# Shaping an antibody interface against PriB

The target was PriB, a replication restart protein from Neisseria meningitidis serogroup C. Its binding site combined an arginine-bearing loop with the surface of neighboring strands.

Target sequence: MGFNNLVSLAALIEKVFPIRYTPAGISVLDIILKHESWQKENGQQCFVQLEIPARILGRQAEEWQYRQGVYVHVEGFLAQKSRRSLMPMLRIQNIKEYKG

Starting antibody Fv: VH: EVQLVESGGGLVQPGGSLRLSCAASGFTLSDYSMNWVRQAPGKGLEWVGEILLKRLGSTTHYAESVKGRFTISRDDSKNSLYLQMNSLKTEDTAVYYCARIDHDYSGGKDRHFGFAPWGQGTTVTVSS VL: DIVMTQTPLSLSVTPGQPASISCKSSQSLLDVNGSSLFNWVLQKPGQSPQRLIYEASKRASGVPDRFSGSGSGTDFTLKISRVEAEDVGVYYCMQYEDDPTFGQGTKLEIK

This is the structural model for those sequences.
Amino acid sequence: MGFNNLVSLAALIEKVFPIRYTPAGISVLDIILKHESWQKENGQQCFVQLEIPARILGRQAEEWQYRQGVYVHVEGFLAQKSRRSLMPMLRIQNIKEYKG
Amino acid sequence: EVQLVESGGGLVQPGGSLRLSCAASGFTLSDYSMNWVRQAPGKGLEWVGEILLKRLGSTTHYAESVKGRFTISRDDSKNSLYLQMNSLKTEDTAVYYCARIDHDYSGGKDRHFGFAPWGQGTTVTVSS
Amino acid sequence: DIVMTQTPLSLSVTPGQPASISCKSSQSLLDVNGSSLFNWVLQKPGQSPQRLIYEASKRASGVPDRFSGSGSGTDFTLKISRVEAEDVGVYYCMQYEDDPTFGQGTKLEIK
């Protein structure tokens, strides 16, 4: 029950969807992150690319809603995009501008 | 050809119970998320509840209006979906449809093609 | 729950003329790579509901090309380029990103 689910990722905010609100008034921001990097796998360099949907809740959602095109560092956890989907989504816990 | 056929509707008094069945043919029911949707006379469509496909844990979810009174189950050996309705109210009077969520997860995909097929419906009347 | 609001609730259309139905969701529906969980459903008189448009814009098998869907986020539109007598019925928008919800329905009639 205490299994780790931690993701750290540097990415471009490729797309920002309109901010929305839960019935309780919590802000929800859905975004698309794009990541590209060189990684070492089994001793070999491989170029990796991914696009992953991500979600930011609360004050950070409001803070980041106009930041399409910004490079960021995100930390969060993976979950299904929805209960009926096998596609993952990154649930962002922390986001900050990427400094290199 | 994929098909769904509902049965088990009828007349029941308030407080009573009924069990609806939905028989599937042309596909394996446990490979798909299944739904019950109802339509009161002269009204629109209202979602009742779901059972997720086996691969997603067969978990169930219900509309607030029926939660605690209705139970969805699946019998894989009979390729059939069930709706157990308890503590029925006059507001539960409706045509009840079962419907499949059509999807394709093959090849690393996560595609959803909507609710299809729908059954022909079975009528539940809750009246004194 | 995500509320789906349709306009108009009733249409009376001369055969051969276009029709347009709008649906607005109370929350933005996520549309990643065309995987929107938004549908249009048609219920013809005396029949069960049937799939019409999936992923907001894709026609189901057997649906004539005079039907088209568009939209994303909170605003969705169903258009019929030339209404025919067989198109009569009630059109529902729906989403199933969370608990499935339907619009109120739009009754299409021929005048």

Residues are numbered sequentially along each chain. The target loop presented basic Lys81, Arg83 and Arg84, polar Ser85, and nonpolar Leu86 and Met87. All structures and binding outcomes here were computer predictions, not measurements. Each mutant was made from, and compared with, the best design so far, called the working design.

## 1. Heavy-chain Ser33Trp/Asp110Ile, light-chain Ser35Gln/Glu97Asp

Heavy-chain Asp110 had hydrogen-bonded to target Ser85 and the backbone of Leu86 and Met87. Light-chain Glu97 had grazed target Arg84, and neither mutated serine had a steady contact. Computed binding went down, and the mutant was discarded. It could not be placed reliably, so contacts could not identify the cause.

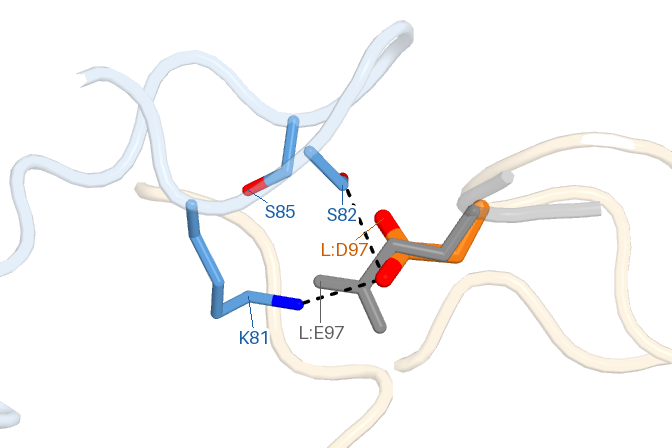
Light-chain Glu97Asp (old side chain gray, new orange) near target Lys81, Ser82 and Ser85 (blue), with the old binder overlaid on the new pose. Here and below, any dashes link polar atoms that lie close in one sampled model; only those that persist from model to model count as bonds in the text.

## 2. Heavy-chain Glu50Tyr/His112Asp, light-chain Asp99Lys

Heavy-chain Glu50 had formed salt bridges with target Arg83 and Arg84, and light-chain Asp99 with target Arg83. Heavy-chain His112 had hydrogen-bonded to the target Arg84 backbone. The combination was computed to be strongly unfavorable and was dropped. No dependable complex emerged. Removing two acidic partners of the arginines, and making one positive, probably spoiled the charge match.

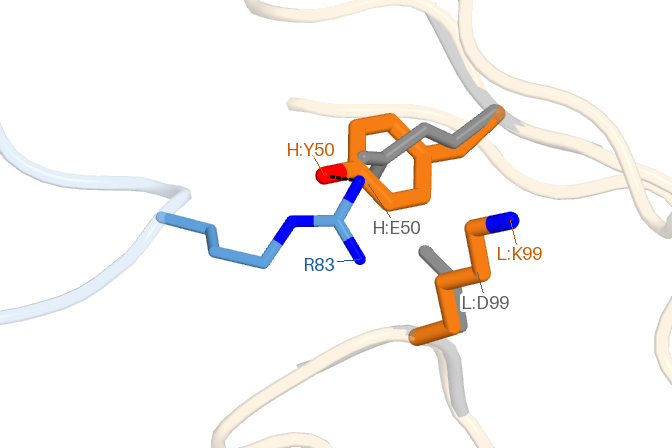
Heavy-chain Glu50Tyr and light-chain Asp99Lys with target Arg83, the old binder overlaid on the new pose.

## 3. Heavy-chain Glu50Asp/Leu52Asp/Asp110Gly

In the heavy chain, Glu50 had paired with both loop arginines, Leu52 had brushed them, and Asp110 had held target Ser85 through Met87. Computed binding hardly moved, so the starting design stayed. In a shifted pose, heavy-chain Asp50 kept both bridges and Asp52 added one to target Arg83, while Gly110 made no steady contact. The added pairing may have offset losses around target Leu86.

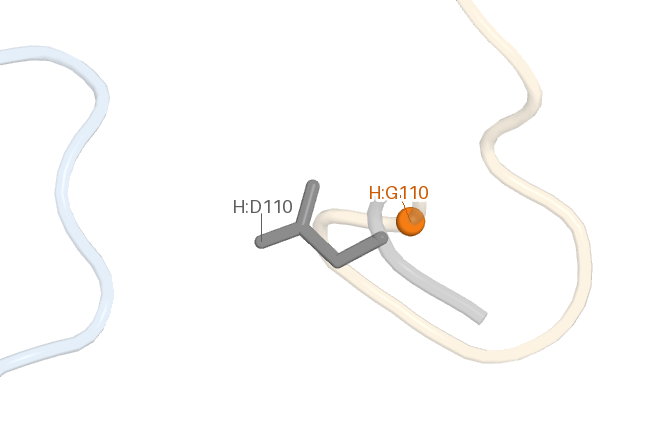
Heavy-chain Asp110Gly, the old binder overlaid on the new pose, with no target residue close enough to draw.

## 4. Heavy-chain Arg55Leu/His112Leu

Heavy-chain Arg55 had rested against target Leu86, and heavy-chain His112 against target Arg84, bonding to its backbone. Computed binding went up slightly, and this became the working design. Both leucines kept the packing, although the hydrogen bond disappeared. Leucine plausibly suited nonpolar Leu86, and shedding a positive charge near a basic loop may also have helped.

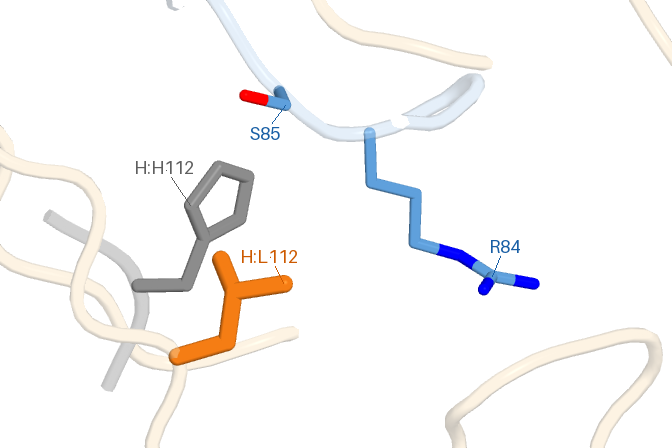
Heavy-chain His112Leu beside target Arg84 and Ser85.

## 5. Heavy-chain Ile101Glu/Gly108Trp, light-chain Asp99Asn

Heavy-chain Ile101 and Gly108 had only skimmed target Arg84 and Met87, respectively, while light-chain Asp99 had bridged to target Arg83. The set was computed to be neutral and was not kept. Heavy-chain Glu101 formed a salt bridge with target Arg84, and the tryptophan met target Glu51. Light-chain Asn99 held target Arg83 by a hydrogen bond, so one charge pair may simply have replaced another.

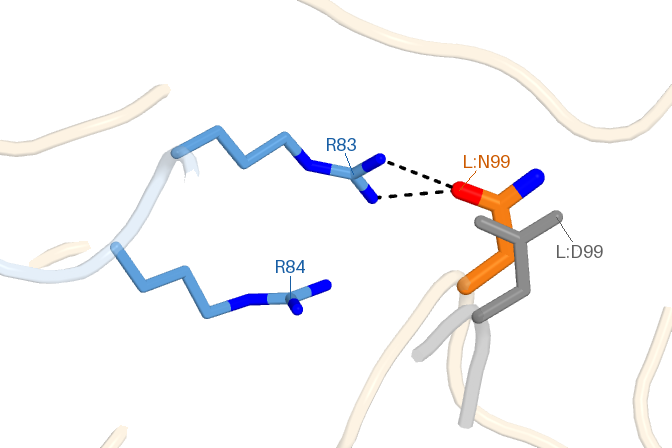
Light-chain Asp99Asn with target Arg83 and Arg84.

## 6. Heavy-chain Glu50Arg/Leu52Asp/Lys109Ile, light-chain Val32Tyr

Heavy-chain Glu50 had bridged both loop arginines, whereas Leu52 and Lys109 had made marginal contacts. Light-chain Val32 had lain against target Phe17, Asp30, Pro53 and Lys81. Computed binding fell sharply, and the mutant was rejected. Its placement was uncertain, but repulsion between heavy-chain Arg50 and the target arginines was a likely contributor.

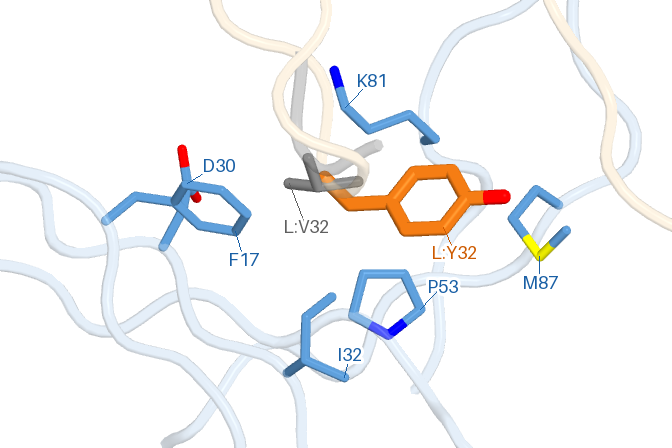
Light-chain Val32Tyr among target Phe17, Asp30, Ile32, Pro53, Lys81 and Met87.

## 7. Heavy-chain Glu50Asp/Tyr105Met/Asp110Glu, light-chain Val32Phe

The three heavy-chain residues had gripped the target loop between Lys81 and Met87, while light-chain Val32 had faced the strands. Computed binding was essentially unchanged, and the working design stood. Heavy-chain Asp50 bridged only to target Arg84, and the methionine kept contact with target Leu86 but lost a backbone hydrogen bond. Heavy-chain Glu110 preserved its predecessor's contacts, and the phenylalanine additionally reached target Met89. Conserving charge and nonpolar character probably made these exchanges tolerable.

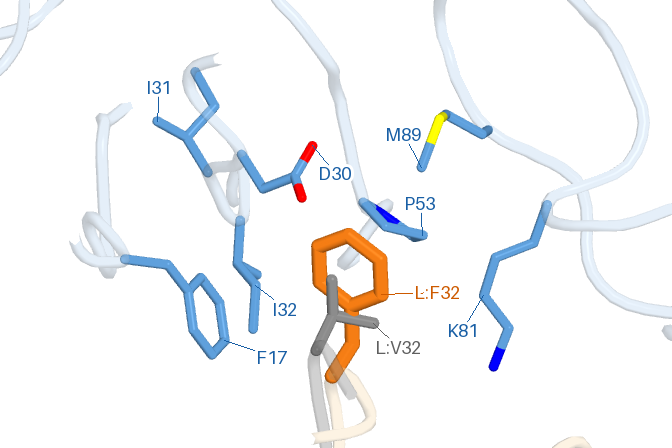
Light-chain Val32Phe among target Phe17, Asp30, Pro53, Lys81 and Met89.

## 8. Heavy-chain Ser30Arg, light-chain Ala60Ser/Pro100Ser

Of these residues, only light-chain Pro100 had reached the target, lightly, at Arg84. The mutations made little difference to computed binding and were left behind. None of the new side chains gained a steady partner, which probably explained the indifference, although a few contacts shifted elsewhere.

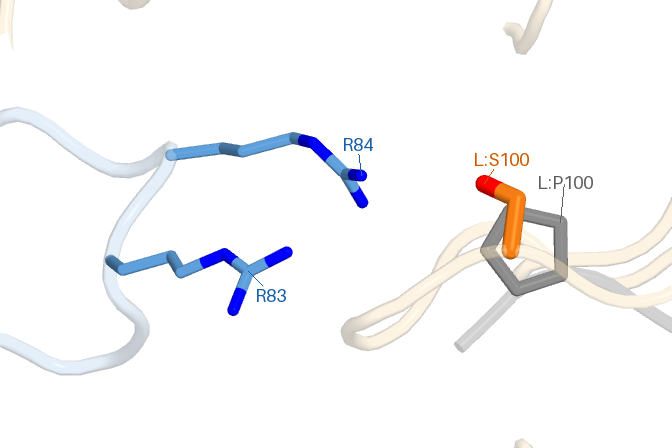
Light-chain Pro100Ser near target Arg83 and Arg84.

## 9. Light-chain Ala60Ser/Asp98Tyr

Light-chain Asp98 had formed a salt bridge with target Arg83 and used its own backbone to hydrogen-bond to target Arg84. The alanine had no steady partner. Computed binding stayed level, and the pair was not adopted. The tyrosine lost the bridge but retained the backbone bond, suggesting that this particular charge was dispensable.

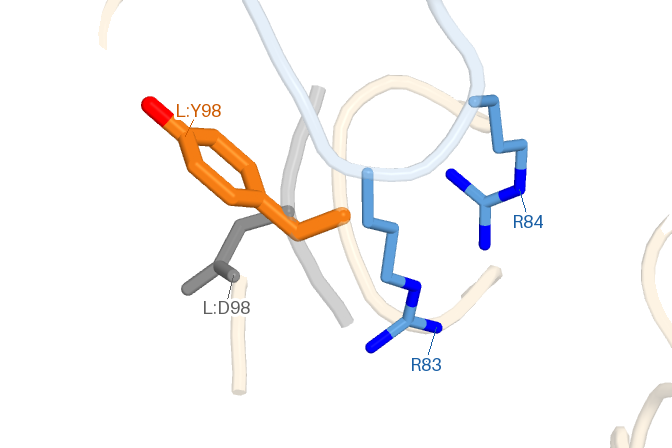
Light-chain Asp98Tyr beside target Arg83 and Arg84.

## 10. Light-chain Leu30Met/Pro100Gln

Light-chain Leu30 had leaned on target Phe17, and the proline had grazed target Arg84. This pair was computed to be unfavorable and was set aside. The glutamine hydrogen-bonded to target Arg84, but the methionine scarcely reached target Phe17. Light-chain Val32 also lost that ring, and light-chain Asp31 lost its salt bridge to target Lys81. Loosening this patch may have outweighed the new bond.

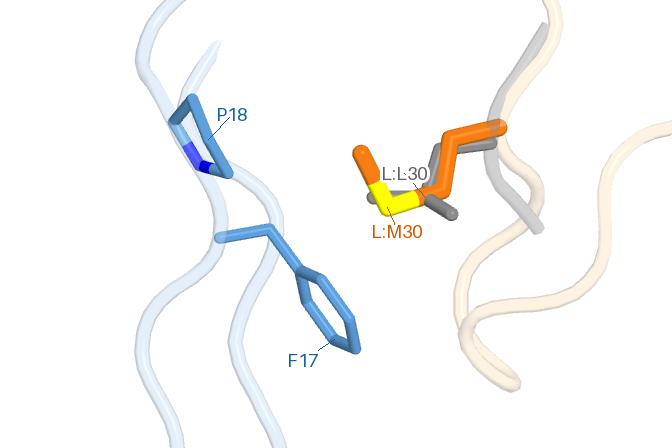
Light-chain Leu30Met near target Phe17 and Pro18.

## 11. Heavy-chain Leu55Thr/Asp110Tyr/Leu112Trp

Heavy-chain Leu55 and Leu112 had contacted target Leu86 and Arg84, respectively. The aspartate had bonded to target Lys81, Ser85 and the Leu86 backbone. Computed binding declined, leaving the working design in place. Both aromatic residues lay against the loop, but the aspartate's polar bonds vanished, and heavy-chain Thr55 and Tyr105 made little or no contact with target Leu86. Added bulk apparently could not repay these combined losses.

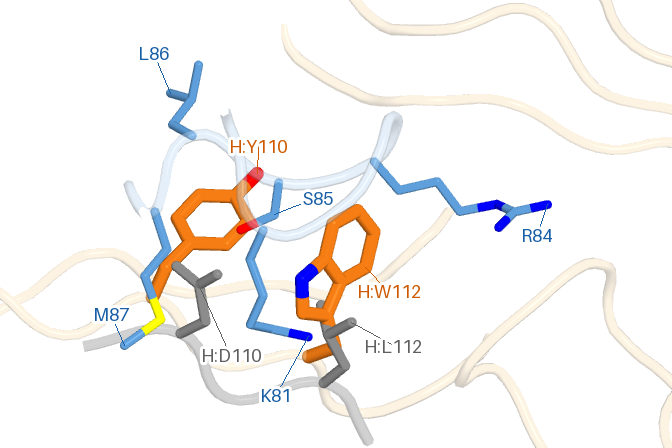
Heavy-chain Asp110Tyr/Leu112Trp with target Lys81 and Arg84 through Met87.

## 12. Heavy-chain Glu50Met/Asp110Ile, light-chain Asp31Met

All three acids had formed salt bridges, the glutamate with target Arg83 and Arg84 and both aspartates with target Lys81. Their replacement was computed to be highly unfavorable and was abandoned. No trustworthy binding geometry was found, plausibly because nonpolar side chains could not balance the loop's positive charges.

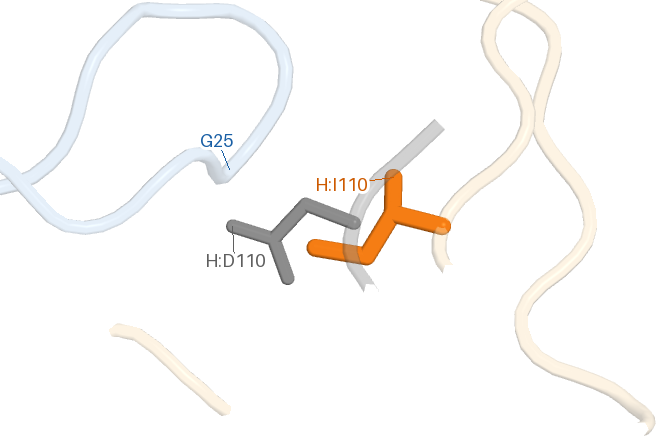
Heavy-chain Asp110Ile near target Gly25, the old binder overlaid on the new pose.

## 13. Heavy-chain Ser33Leu, light-chain Glu97Asp/Asp98Tyr

Heavy-chain Ser33 had lacked a steady contact, light-chain Glu97 had brushed target Arg84, and light-chain Asp98 had bonded to both loop arginines. Computed binding went up, and all three mutations entered the working design. The leucine settled against target Arg84. Light-chain Asp97 bonded to that arginine through its own backbone and formed a salt bridge with target Arg20. Light-chain Gln27 and Ser28 also engaged target Tyr21 and Pro18. Since Asp98Tyr had appeared neutral in mutant 9, the other mutations were likelier contributors, though neither was tested alone.

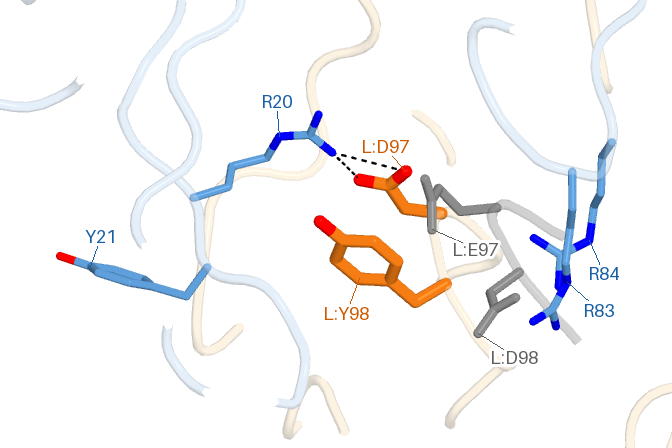
Light-chain Glu97Asp/Asp98Tyr with target Arg20, Tyr21, Arg83 and Arg84.

## 14. Heavy-chain Leu33Asp/Leu112Phe, light-chain Val32Ile/Tyr98Glu

Both heavy-chain leucines and the light-chain Tyr98 backbone had contacted target Arg84, while the valine had sat against the strands. Computed binding dropped, and the mutant was not retained. The new acids formed salt bridges with target Arg83 and Arg84, yet light-chain contacts with target Phe17, Pro18 and Tyr21 were lost. Further charge pairing at the loop seemingly did not compensate for a narrower footprint.

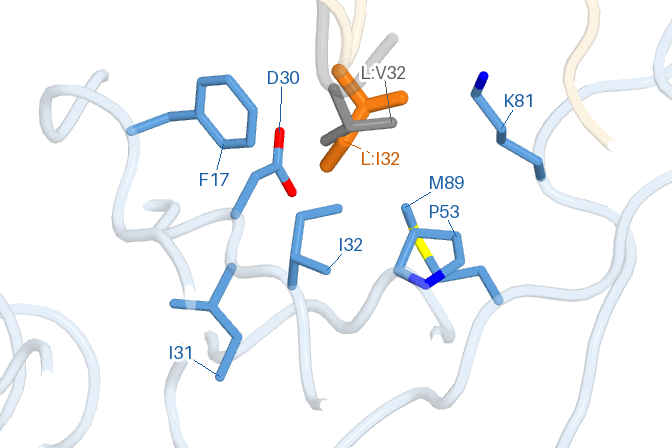
Light-chain Val32Ile among target Phe17, Asp30, Ile32, Pro53 and Lys81.

## 15. Heavy-chain Leu53Met/His103Ala/Phe113Tyr, light-chain Pro100Ile

None of the three heavy-chain residues had touched the target steadily, and light-chain Pro100 had just reached target Arg84. The set was computed to be favorable and was carried forward. Only heavy-chain Met53 gained a firm contact, with target Leu86. Fuller enclosure of that nonpolar side chain was a plausible explanation, but indirect effects of the other mutations could not be excluded.

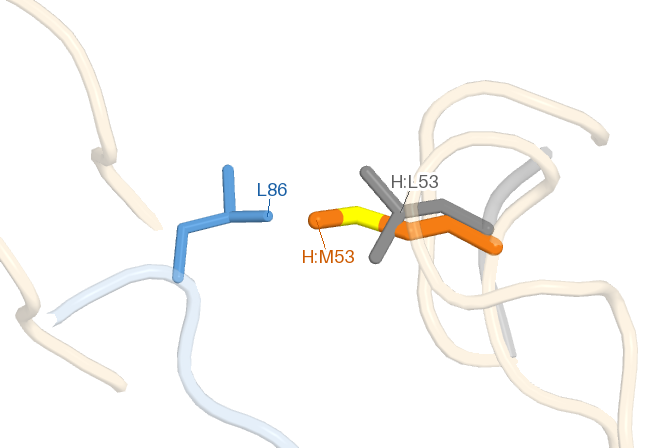
Heavy-chain Leu53Met beside target Leu86.

## The resulting design

Mutant 15 was the best overall, combining its mutations with those of mutants 4 and 13. Its computed binding was far better than that of the starting design, and its interface was confidently predicted.

Final sequence: VH: EVQLVESGGGLVQPGGSLRLSCAASGFTLSDYLMNWVRQAPGKGLEWVGEILMKLLGSTTHYAESVKGRFTISRDDSKNSLYLQMNSLKTEDTAVYYCARIDADYSGGKDRLYGFAPWGQGTTVTVSS VL: DIVMTQTPLSLSVTPGQPASISCKSSQSLLDVNGSSLFNWVLQKPGQSPQRLIYEASKRASGVPDRFSGSGSGTDFTLKISRVEAEDVGVYYCMQYDYDITFGQGTKLEIK

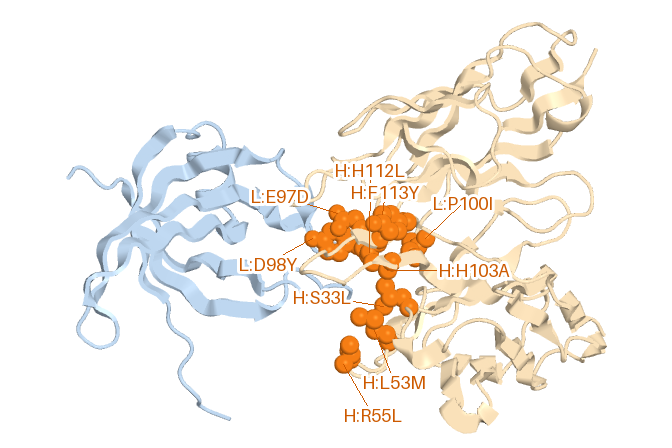
The final complex, with PriB pale blue, the antibody pale orange, and side chains that differ from the start as orange spheres.

## What PriB asked of a binder

The predictions favored acidic partners for the target's basic residues: heavy-chain Glu50 for target Arg83 and Arg84, light-chain Asp99 for target Arg83, and heavy-chain Asp110 and light-chain Asp31 for target Lys81. Heavy-chain position 50 appeared the most demanding. Aspartate was tolerated, but every nonacidic replacement accompanied a large computed loss, always alongside other mutations.

Around these charges, the predictions favored nonpolar packing, with heavy-chain Leu33 and Leu112 against target Arg84, and heavy-chain Met53, Leu55, Leu56 and Tyr105 around target Leu86. They also favored a broad footprint, with light-chain Leu30 and Val32 on target Phe17, and light-chain Gln27, Ser28 and Asp97 reaching target Tyr21, Pro18 and Arg20. The changes to avoid were placing positive charge opposite the loop arginines, stripping several acids together, and adding polar bonds to the loop at the expense of contacts around target Phe17.